Side-chain swaps in a nanobody against a PIN domain protein

The nanobody covers a mostly helical patch on a PIN domain-containing protein from Pleurocapsales. Nonpolar side chains lie there among glutamates, glutamines and exposed backbone, and the binder reaches them with two of its loops, CDR2 and CDR3.

Target sequence: MKYLLDTHSLLWAVFEPDKLSTKAQKIISDQNNIICVSLISLWEISIKQNIGRLDIPKGFFEVVREGGFEMLSLTIPQIQQYRTLPLHHRDPFDRILVVQARQQKLILITRDSEISKYDVKIVKA

Starting nanobody: QVQLVESGGGLVQAGGSLRLSCAASGFTSSIIAMGWYRQAPGKEREFVAAIIRESGVTYYADSVKGRFTISRDNAKNTVYLQMNSLKPEDTAVYYCAVRLGVFFFSVNAMDYWGQGTQVTVSS

Backbone model:
């Protein structure tokens, strides 16, 4: 089974794993699951650091790069599919994650209830 | 047979130092990360430090940052915890732990545990 962490779930997984739901913790803990992280989430984190809205401990990006996650890059087909995504959610970072999850048939781990309005499988973070 | 063998615990005066070792053997899957947890009497087991095996990137609990150093010897599948400036509140059983899956240091996520080694810091 392949899962995609949204940006906030990634931050919890690395820094505050006990804040994740019991179900999300079991999924991430199971070594038979593939846990994906999007470069879009890393970019969102960098933006928040730049504008002073997020303080990230030293080594975070190295942990993500080397921590056994499957890293997802943004592709042109994903950008094209973004144009047709209904406007249930306004955050462009979350909307791209929905496109990536749909295209690659990933289950999205998120606490954002607005994401459930899309045709994507979710697990509550 | 999978084994984690801790050593190096003991009794030490406050301000002193100890070095813990944990040797891992019998693993057929790749180890992603190794680390240390501790459990004081009447308390839950808590995270201390972790190291990603391949890169050597380290992560520490706030309570030990600057005082403890985790390191590894990949040829021996061994991880070390150098504990300096020890305080009475560091008194606990220290457990070595192994993570085979993605980096995720929740106590319920560790795949294997050692038997533990006692560290006692007297005032």
């Amino acid at each position: 089974m392949k899962y995609l962490l949204d940006t906030h779930s990634l931050l919890w997984a690395v820094f505050e794993p006990d804040k994740l739901s019991t179900k999300a913790q079991k999924i991430i803990s199971d070594q038979n699951n593939i846990i994906c992280v999007s470069l879009i989430s890393l970019w969102e984190i960098s933006i928040k650091q730049n504008i002073g809205r997020l303080d990230i401990p030293k080594g975070f990006f190295e942990v993500v790069r080397e921590g056994g996650f499957e890293m997802l890059s943004l592709t042109i087909p994903q950008i094209q599919q973004y144009r047709t995504l209904p406007l249930h959610h306004r955050d462009p970072f979350d909307r791209i994650l929905v496109v990536q999850a749909r295209q690659q048939k990933l289950i999205l781990i998120t606490r954002d209830s607005e994401i459930s309005k899309y045709d994507v499988k979710i697990v509550k973070a | 047979q999978v084994q984690l063998v801790e050593s190096g615990g003991g009794l030490v005066q406050a301000g002193g130092s100890l070095r813990l070792s944990c040797a891992a053997s019998g693993f057929t899957s790749s180890i992603i990360a190794m680390g240390w947890y501790r459990q004081a009497p009447g308390k839950e087991r808590e995270f201390v430090a972790a190291i990603i095996r391949e890169s050597g990137v380290t992560y520490y609990a706030d309570s030990v940052k600057g005082r403890f150093t985790i390191s590894r010897d990949n040829a021996k599948n061994t991880v070390y915890l150098q504990m300096n400036s020890l305080k009475p509140e560091d008194t606990a059983v220290y457990y070595c732990a192994v993570r085979l899956g993605v980096f995720f240091f929740s106590v319920n996520a560790m795949d294997y545990w050692g038997q533990g080694t006692q560290v006692t810091v007297s005032s």

All structures and binding effects here come from computed models of the complex, and none is measured. Numbering runs sequentially along each chain, not by an antibody scheme. Each mutant is built on and compared with the parent, the best design so far, and its swaps are dropped unless it becomes the new parent.

The first mutant combines Y59F, F104L and F105Y. Binder Tyr59 only grazes target Val14 and Phe15, Phe104 lies against target Ala13, Pro17, Leu20, Gln25 and Ile28, and Phe105 skims Pro17. Predicted binding is much stronger, and this becomes the parent. Phe59 now rests on target Val14, Phe15 and Val63, Leu104 keeps all its partners but Leu20, and Tyr105 covers Phe15 and Pro17 while hydrogen bonding to the Phe15 backbone. Plausibly one hydroxyl leaves a greasy site while another arrives where it has a partner, though the three swaps share the credit.

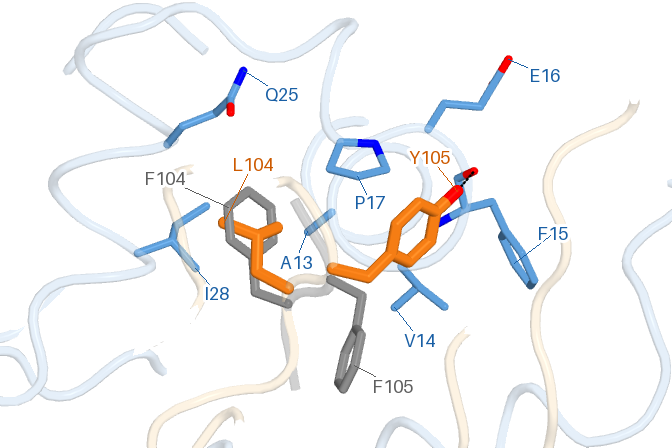
F104L and F105Y near target Phe15, Pro17 and Ile28, with old side chains gray, new ones orange and target residues blue. Throughout, dashed lines are the polar contacts of just the one model drawn; a bond that most other predictions lack is treated as absent in the text.

Next come I52T and G101S. Binder Ile52 touches target Val63, while Gly101 hardly reaches target Gln31 and Gly67. The calculation favors the pair, and both swaps join the parent. Thr52 sits against target Glu66 and hydrogen bonds to it, and Ser101 meets Gln31. Small hydroxyl side chains seem to suit these polar neighbors.

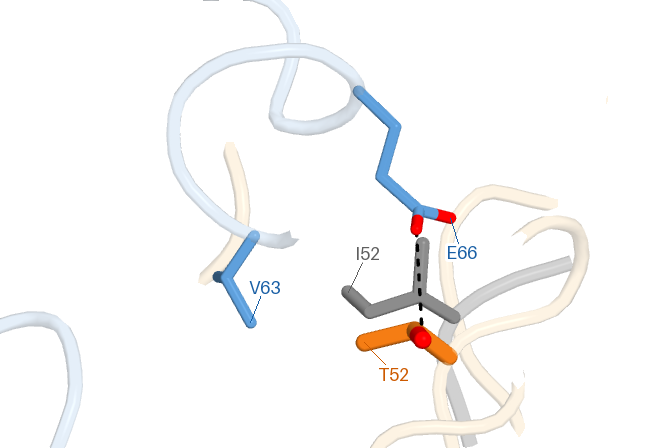
I52T beside target Val63 and Glu66.

V102Q and S106L alter CDR3, where Val102 rests on target Ile35 and Phe69, and Ser106 touches target Pro17 and hydrogen bonds to Gln25. This mutant is predicted to bind far more weakly. Both new residues keep the nonpolar partners, but the Gln25 bond disappears and binder Phe103 loses packing against target Val14 and Gly67. Leucine cannot replace a hydroxyl, and an amide probably fits poorly between oily side chains.

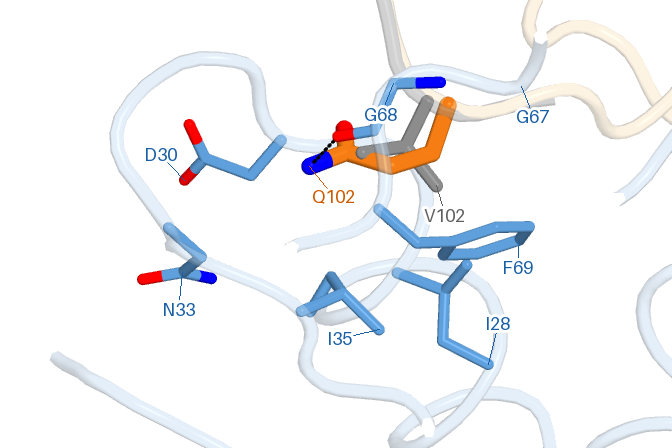
V102Q among target Ile28, Ile35 and Phe69.

F59Y and Y105F restore two starting residues. In the parent, Phe59 contacts target Val14, Phe15 and Val63, and Tyr105 bonds to the Phe15 backbone and leans on Pro17. The reversal is expected to hurt greatly. Tyr59 loses Val14, while Phe105 lacks the hydrogen bond and scarcely meets Pro17. Since binder Leu104 stays, hydroxyl placement on one or both rings evidently matters in its own right.

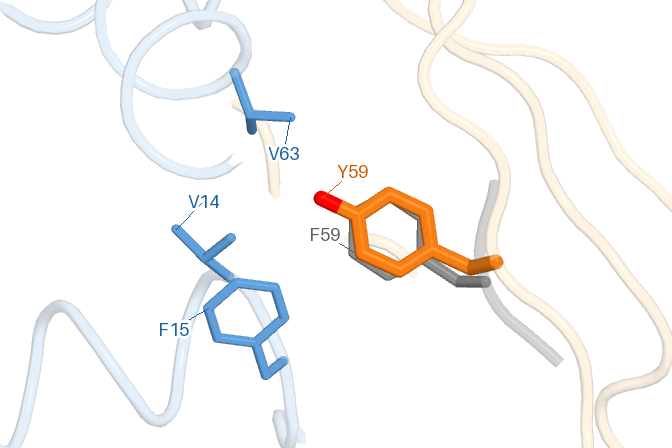
F59Y facing target Val14, Phe15 and Val63.

Y105S and S106D replace two neighbors that both touch target Pro17 and bond to the Phe15 backbone and Gln25, respectively. The calculation strongly disfavors them. Binder Ser105 finds the target Val14 backbone but leaves Pro17, and Asp106 makes no bond to Gln25. A hydroxyl without its ring may be insufficient, although the added charge could also be responsible.

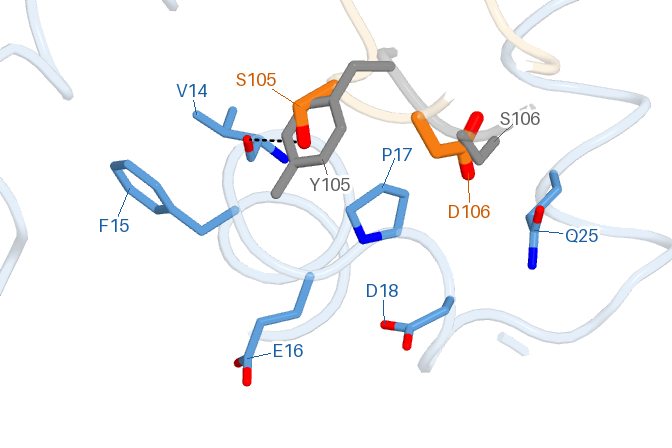
Y105S and S106D around target Val14, Pro17 and Gln25.

Another mutant pairs S55T with S106D. Binder Ser55 touches target Glu62 and bonds to Glu66 through both backbone and side chain, while Ser106 spans target Pro17 and Gln25. Predicted binding is far weaker. The model cannot place this nanobody reliably, so no contacts explain the loss. Crowding from the extra methyl and repulsion between the aspartate and target Asp18 are possibilities.

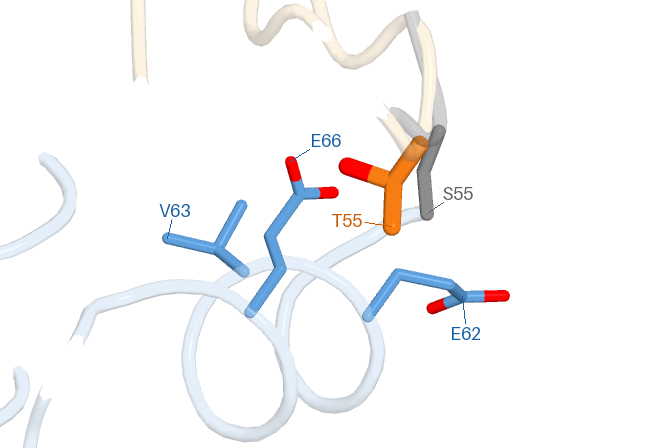
S55T overlaid on the parent's pose, near target Glu62, Val63 and Glu66.

T52Y, S101G and Y105F change the residues that meet target Glu66, Gln31 and the Phe15 backbone, respectively. Together they are expected to hurt considerably. Binder Tyr52 lies on target Val63 and Glu66, Phe105 lies on Phe15 and Pro17, and Gly101 makes only faint contact. Both rings find surfaces to cover, yet two hydrogen bonds are gone, suggesting that packing does not make up for them.

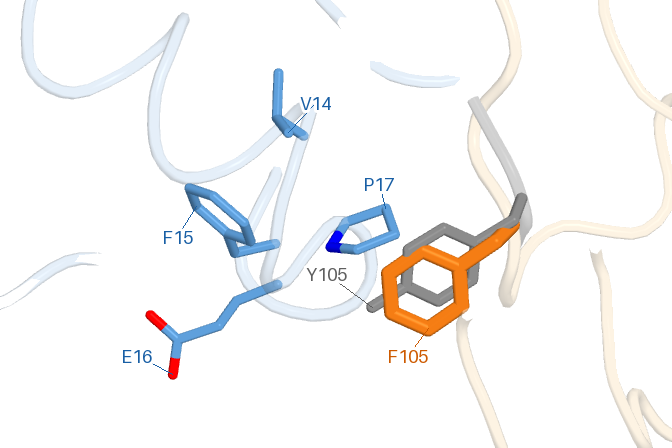
Y105F alongside target Val14 through Pro17.

R53A, E54K and S55H rewrite the CDR2 stretch around target Glu66, which Arg53 brushes and the Glu54 backbone and Ser55 hydrogen bond to. This mutant is predicted to bind more weakly. The bonds survive, and binder Lys54 and His55 even add packing against Glu66, so the contacts do not explain the result. Bringing a lysine toward an acidic patch is no guarantee of improvement.

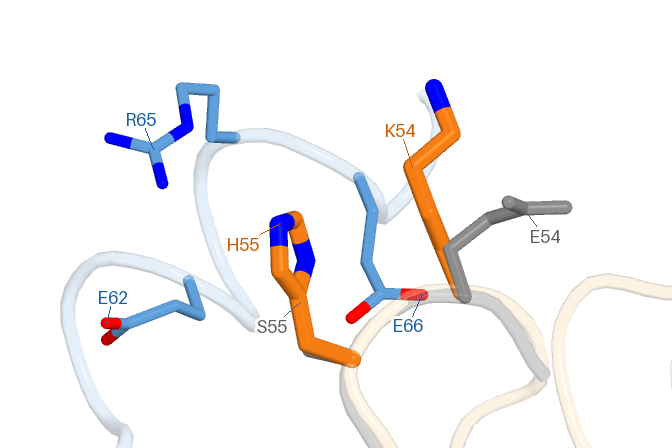
S55H and E54K near target Glu62, Arg65 and Glu66.

With R99Q and Y105I, the residues exchanged are binder Arg99, which touches target Ser29 and bonds to its backbone, and Tyr105, which bonds to that of Phe15. The calculation disfavors the pair. Gln99 has no lasting contact, and Ile105 merely grazes target Pro17. Glutamine is probably too short to reach, and isoleucine has no side-chain donor.

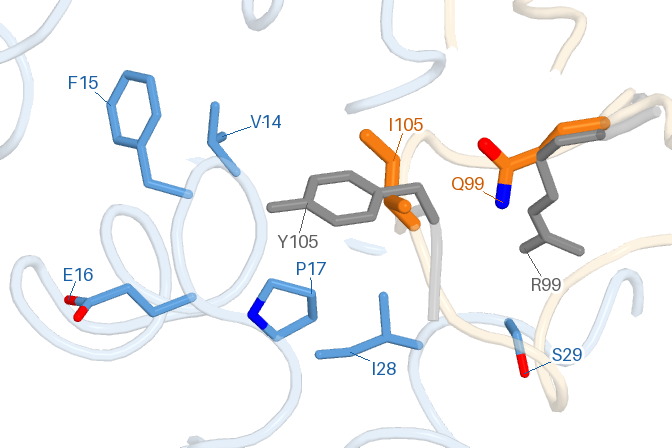
Y105I and R99Q with target Phe15, Pro17 and Ser29.

V57D, L104I and Y105I involve both loops. Binder Val57 rests on target Gly59 and Val63, Leu104 on Ala13, Pro17, Gln25 and Ile28, and Tyr105 on Pro17. Much weaker binding is predicted, and no dependable arrangement of the complex emerges. Aspartate near target Glu62, altered branching at binder position 104 and the missing tyrosine could each contribute.

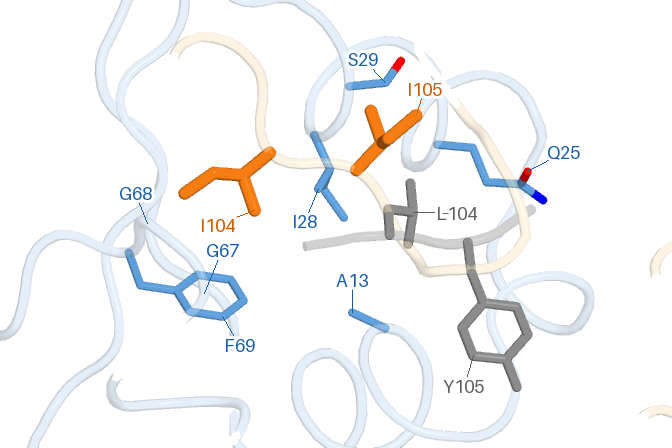
L104I and Y105I overlaid on the parent's pose, with target Ala13, Gln25 and Ile28.

R99L, S106M and N108K follow. Binder Arg99 and Ser106 bond to target Ser29 and Gln25, respectively, and Asn108 just reaches Ser29. The set is strongly disfavored by the calculation. Neither Leu99 nor Lys108 holds a contact, and Met106 keeps only target Pro17. Trading two hydrogen-bonding side chains for nonpolar ones is the likely cost.

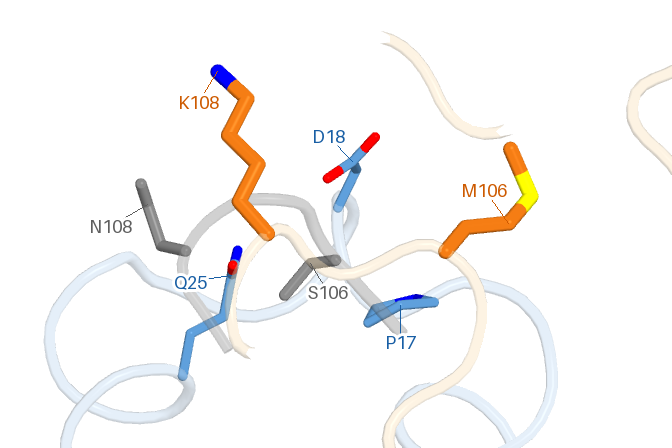
S106M and N108K with target Pro17, Asp18 and Gln25.

F59Q and Y105K exchange the ring on target Val14, Phe15 and Val63 and the ring on Pro17 for flexible polar chains. Predicted binding falls sharply, and the binder's placement is too uncertain to read contacts from. Presumably neither side chain covers this nonpolar surface as an aromatic ring does.

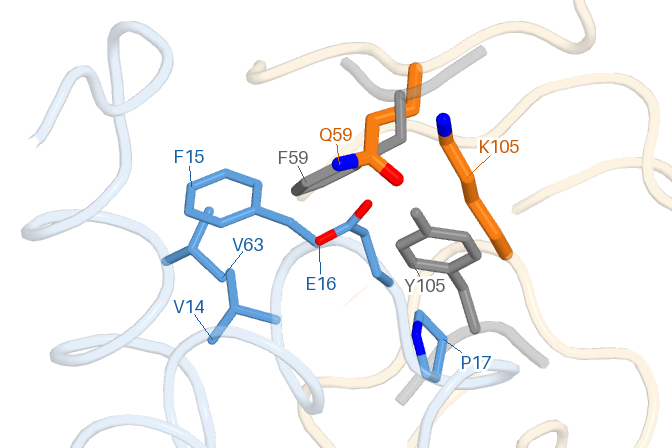
Y105K and F59Q with target Val14, Phe15, Pro17 and Val63.

S55A, F59Y and L104V change the serine bonded to target Glu66, the ring on Val14, Phe15 and Val63, and the leucine among Ala13, Pro17, Gln25 and Ile28. These swaps are expected to hurt badly. Binder Ala55 loses the side-chain bond, Tyr59 loses Val63, and Val104 retains only Pro17. Valine appears too short for its site, though all three swaps remove something.

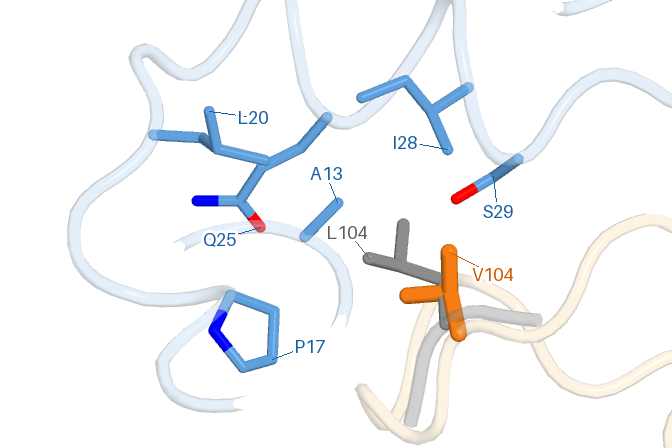
L104V amid target Ala13, Pro17, Gln25 and Ile28.

V102W and Y105T replace the valine on target Ile35 and Phe69 and the tyrosine at Phe15 and Pro17. The mutant is predicted to bind much more weakly. Binder Trp102 keeps its partners and adds bonds to the target backbone at Ile28 and Gly67, but Thr105 almost loses contact and binder Phe103 packs less. Those losses may outweigh the gains, leaving tryptophan's own effect unknown.

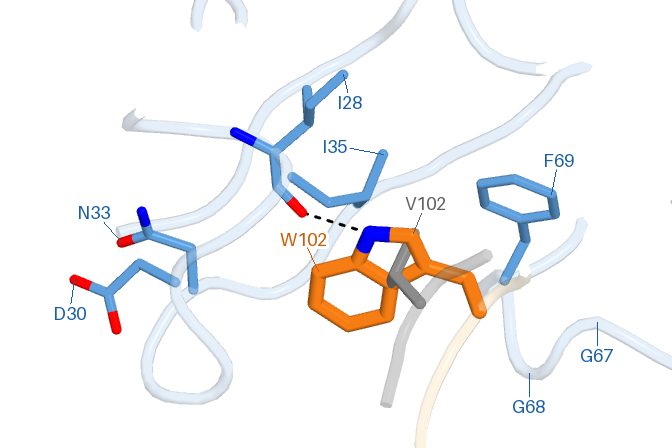
V102W near target Ile28, Ile35, Gly67 and Phe69.

T52Y, R99T and Y105R each change a hydrogen-bonding residue, whose target partners are Glu66, Ser29 and Phe15 in turn. The calculation heavily disfavors this combination. Binder Arg105 bonds to the target backbone at Val14 and Phe15, but Tyr52 only packs and Thr99 has no stable partner. Even a well-connected arginine seemingly cannot offset the bonds lost elsewhere.

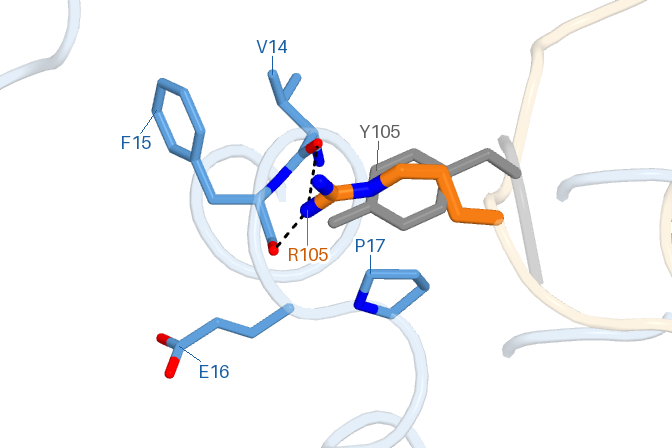
Y105R beside target Val14, Phe15, Glu16 and Pro17.

In S55N, L104P and N108R, the old serine bonds to target Glu66, the leucine sits between Pro17 and Ile28, and the asparagine skims Ser29. Predicted binding is much weaker, with no trustworthy model of the complex. Proline restricts the backbone and might distort CDR3, but its effect cannot be separated from the others.

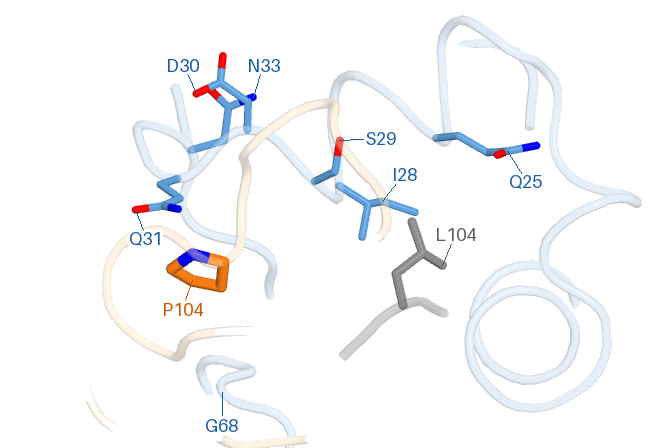
L104P overlaid on the parent's pose, with target Gln25, Ile28 and Ser29.

S55D and R99A alter the serine at target Glu62 and Glu66 and the arginine at Ser29. The pair is expected to hurt severely, and the nanobody settles into no convincing position. The glutamates would probably repel aspartate, while alanine cannot supply arginine's hydrogen bond.

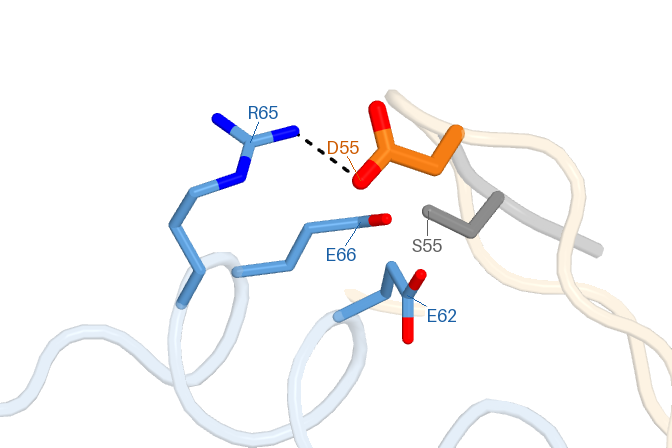
S55D near target Glu62, Arg65 and Glu66.

The best design overall is the second mutant, which carries I52T, Y59F, G101S, F104L and F105Y. Its interface is modelled with confidence, and it is predicted to bind far more tightly than the start.

Final nanobody: QVQLVESGGGLVQAGGSLRLSCAASGFTSSIIAMGWYRQAPGKEREFVAAITRESGVTFYADSVKGRFTISRDNAKNTVYLQMNSLKPEDTAVYYCAVRLSVFLYSVNAMDYWGQGTQVTVSS

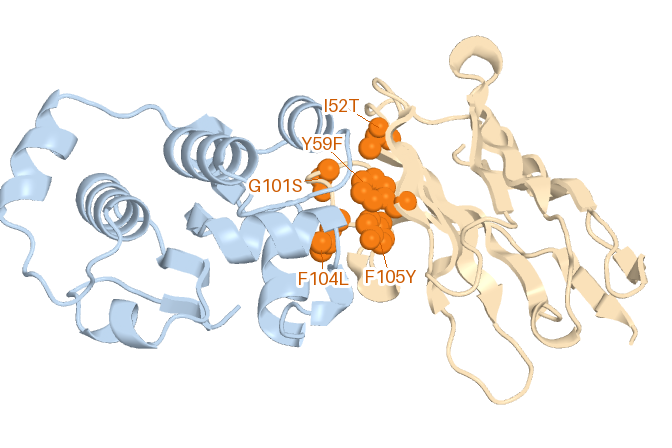
The final complex, with the target pale blue, the binder pale orange and side chains changed from the start as orange spheres.

Against this target, the predictions favor nonpolar packing flanked by well-placed hydrogen bonds. Binder Val57, Phe59 and Phe103 together cover target Val14, Phe15 and Val63, while binder Val102 meets Ile35 and Phe69 and Leu104 spans Ala13 to Ile28. Tyrosine is preferred at binder position 105, offering a ring for target Pro17 and a donor for the Phe15 backbone. Small hydroxyl residues suit binder positions 52 and 55 at target Glu66, 101 at Gln31 and 106 at Gln25, and the binder's long Arg99 reaches the Ser29 backbone.

The predictions disfavor mutants with aspartate at binder positions 55, 57 or 106, added polarity at 59 or 102, a shortened or reshaped residue at 104, or replacements for Arg99, Tyr105 or Ser106. Because every mutant carries several swaps, these preferences are inferences, best supported where the same pattern recurs.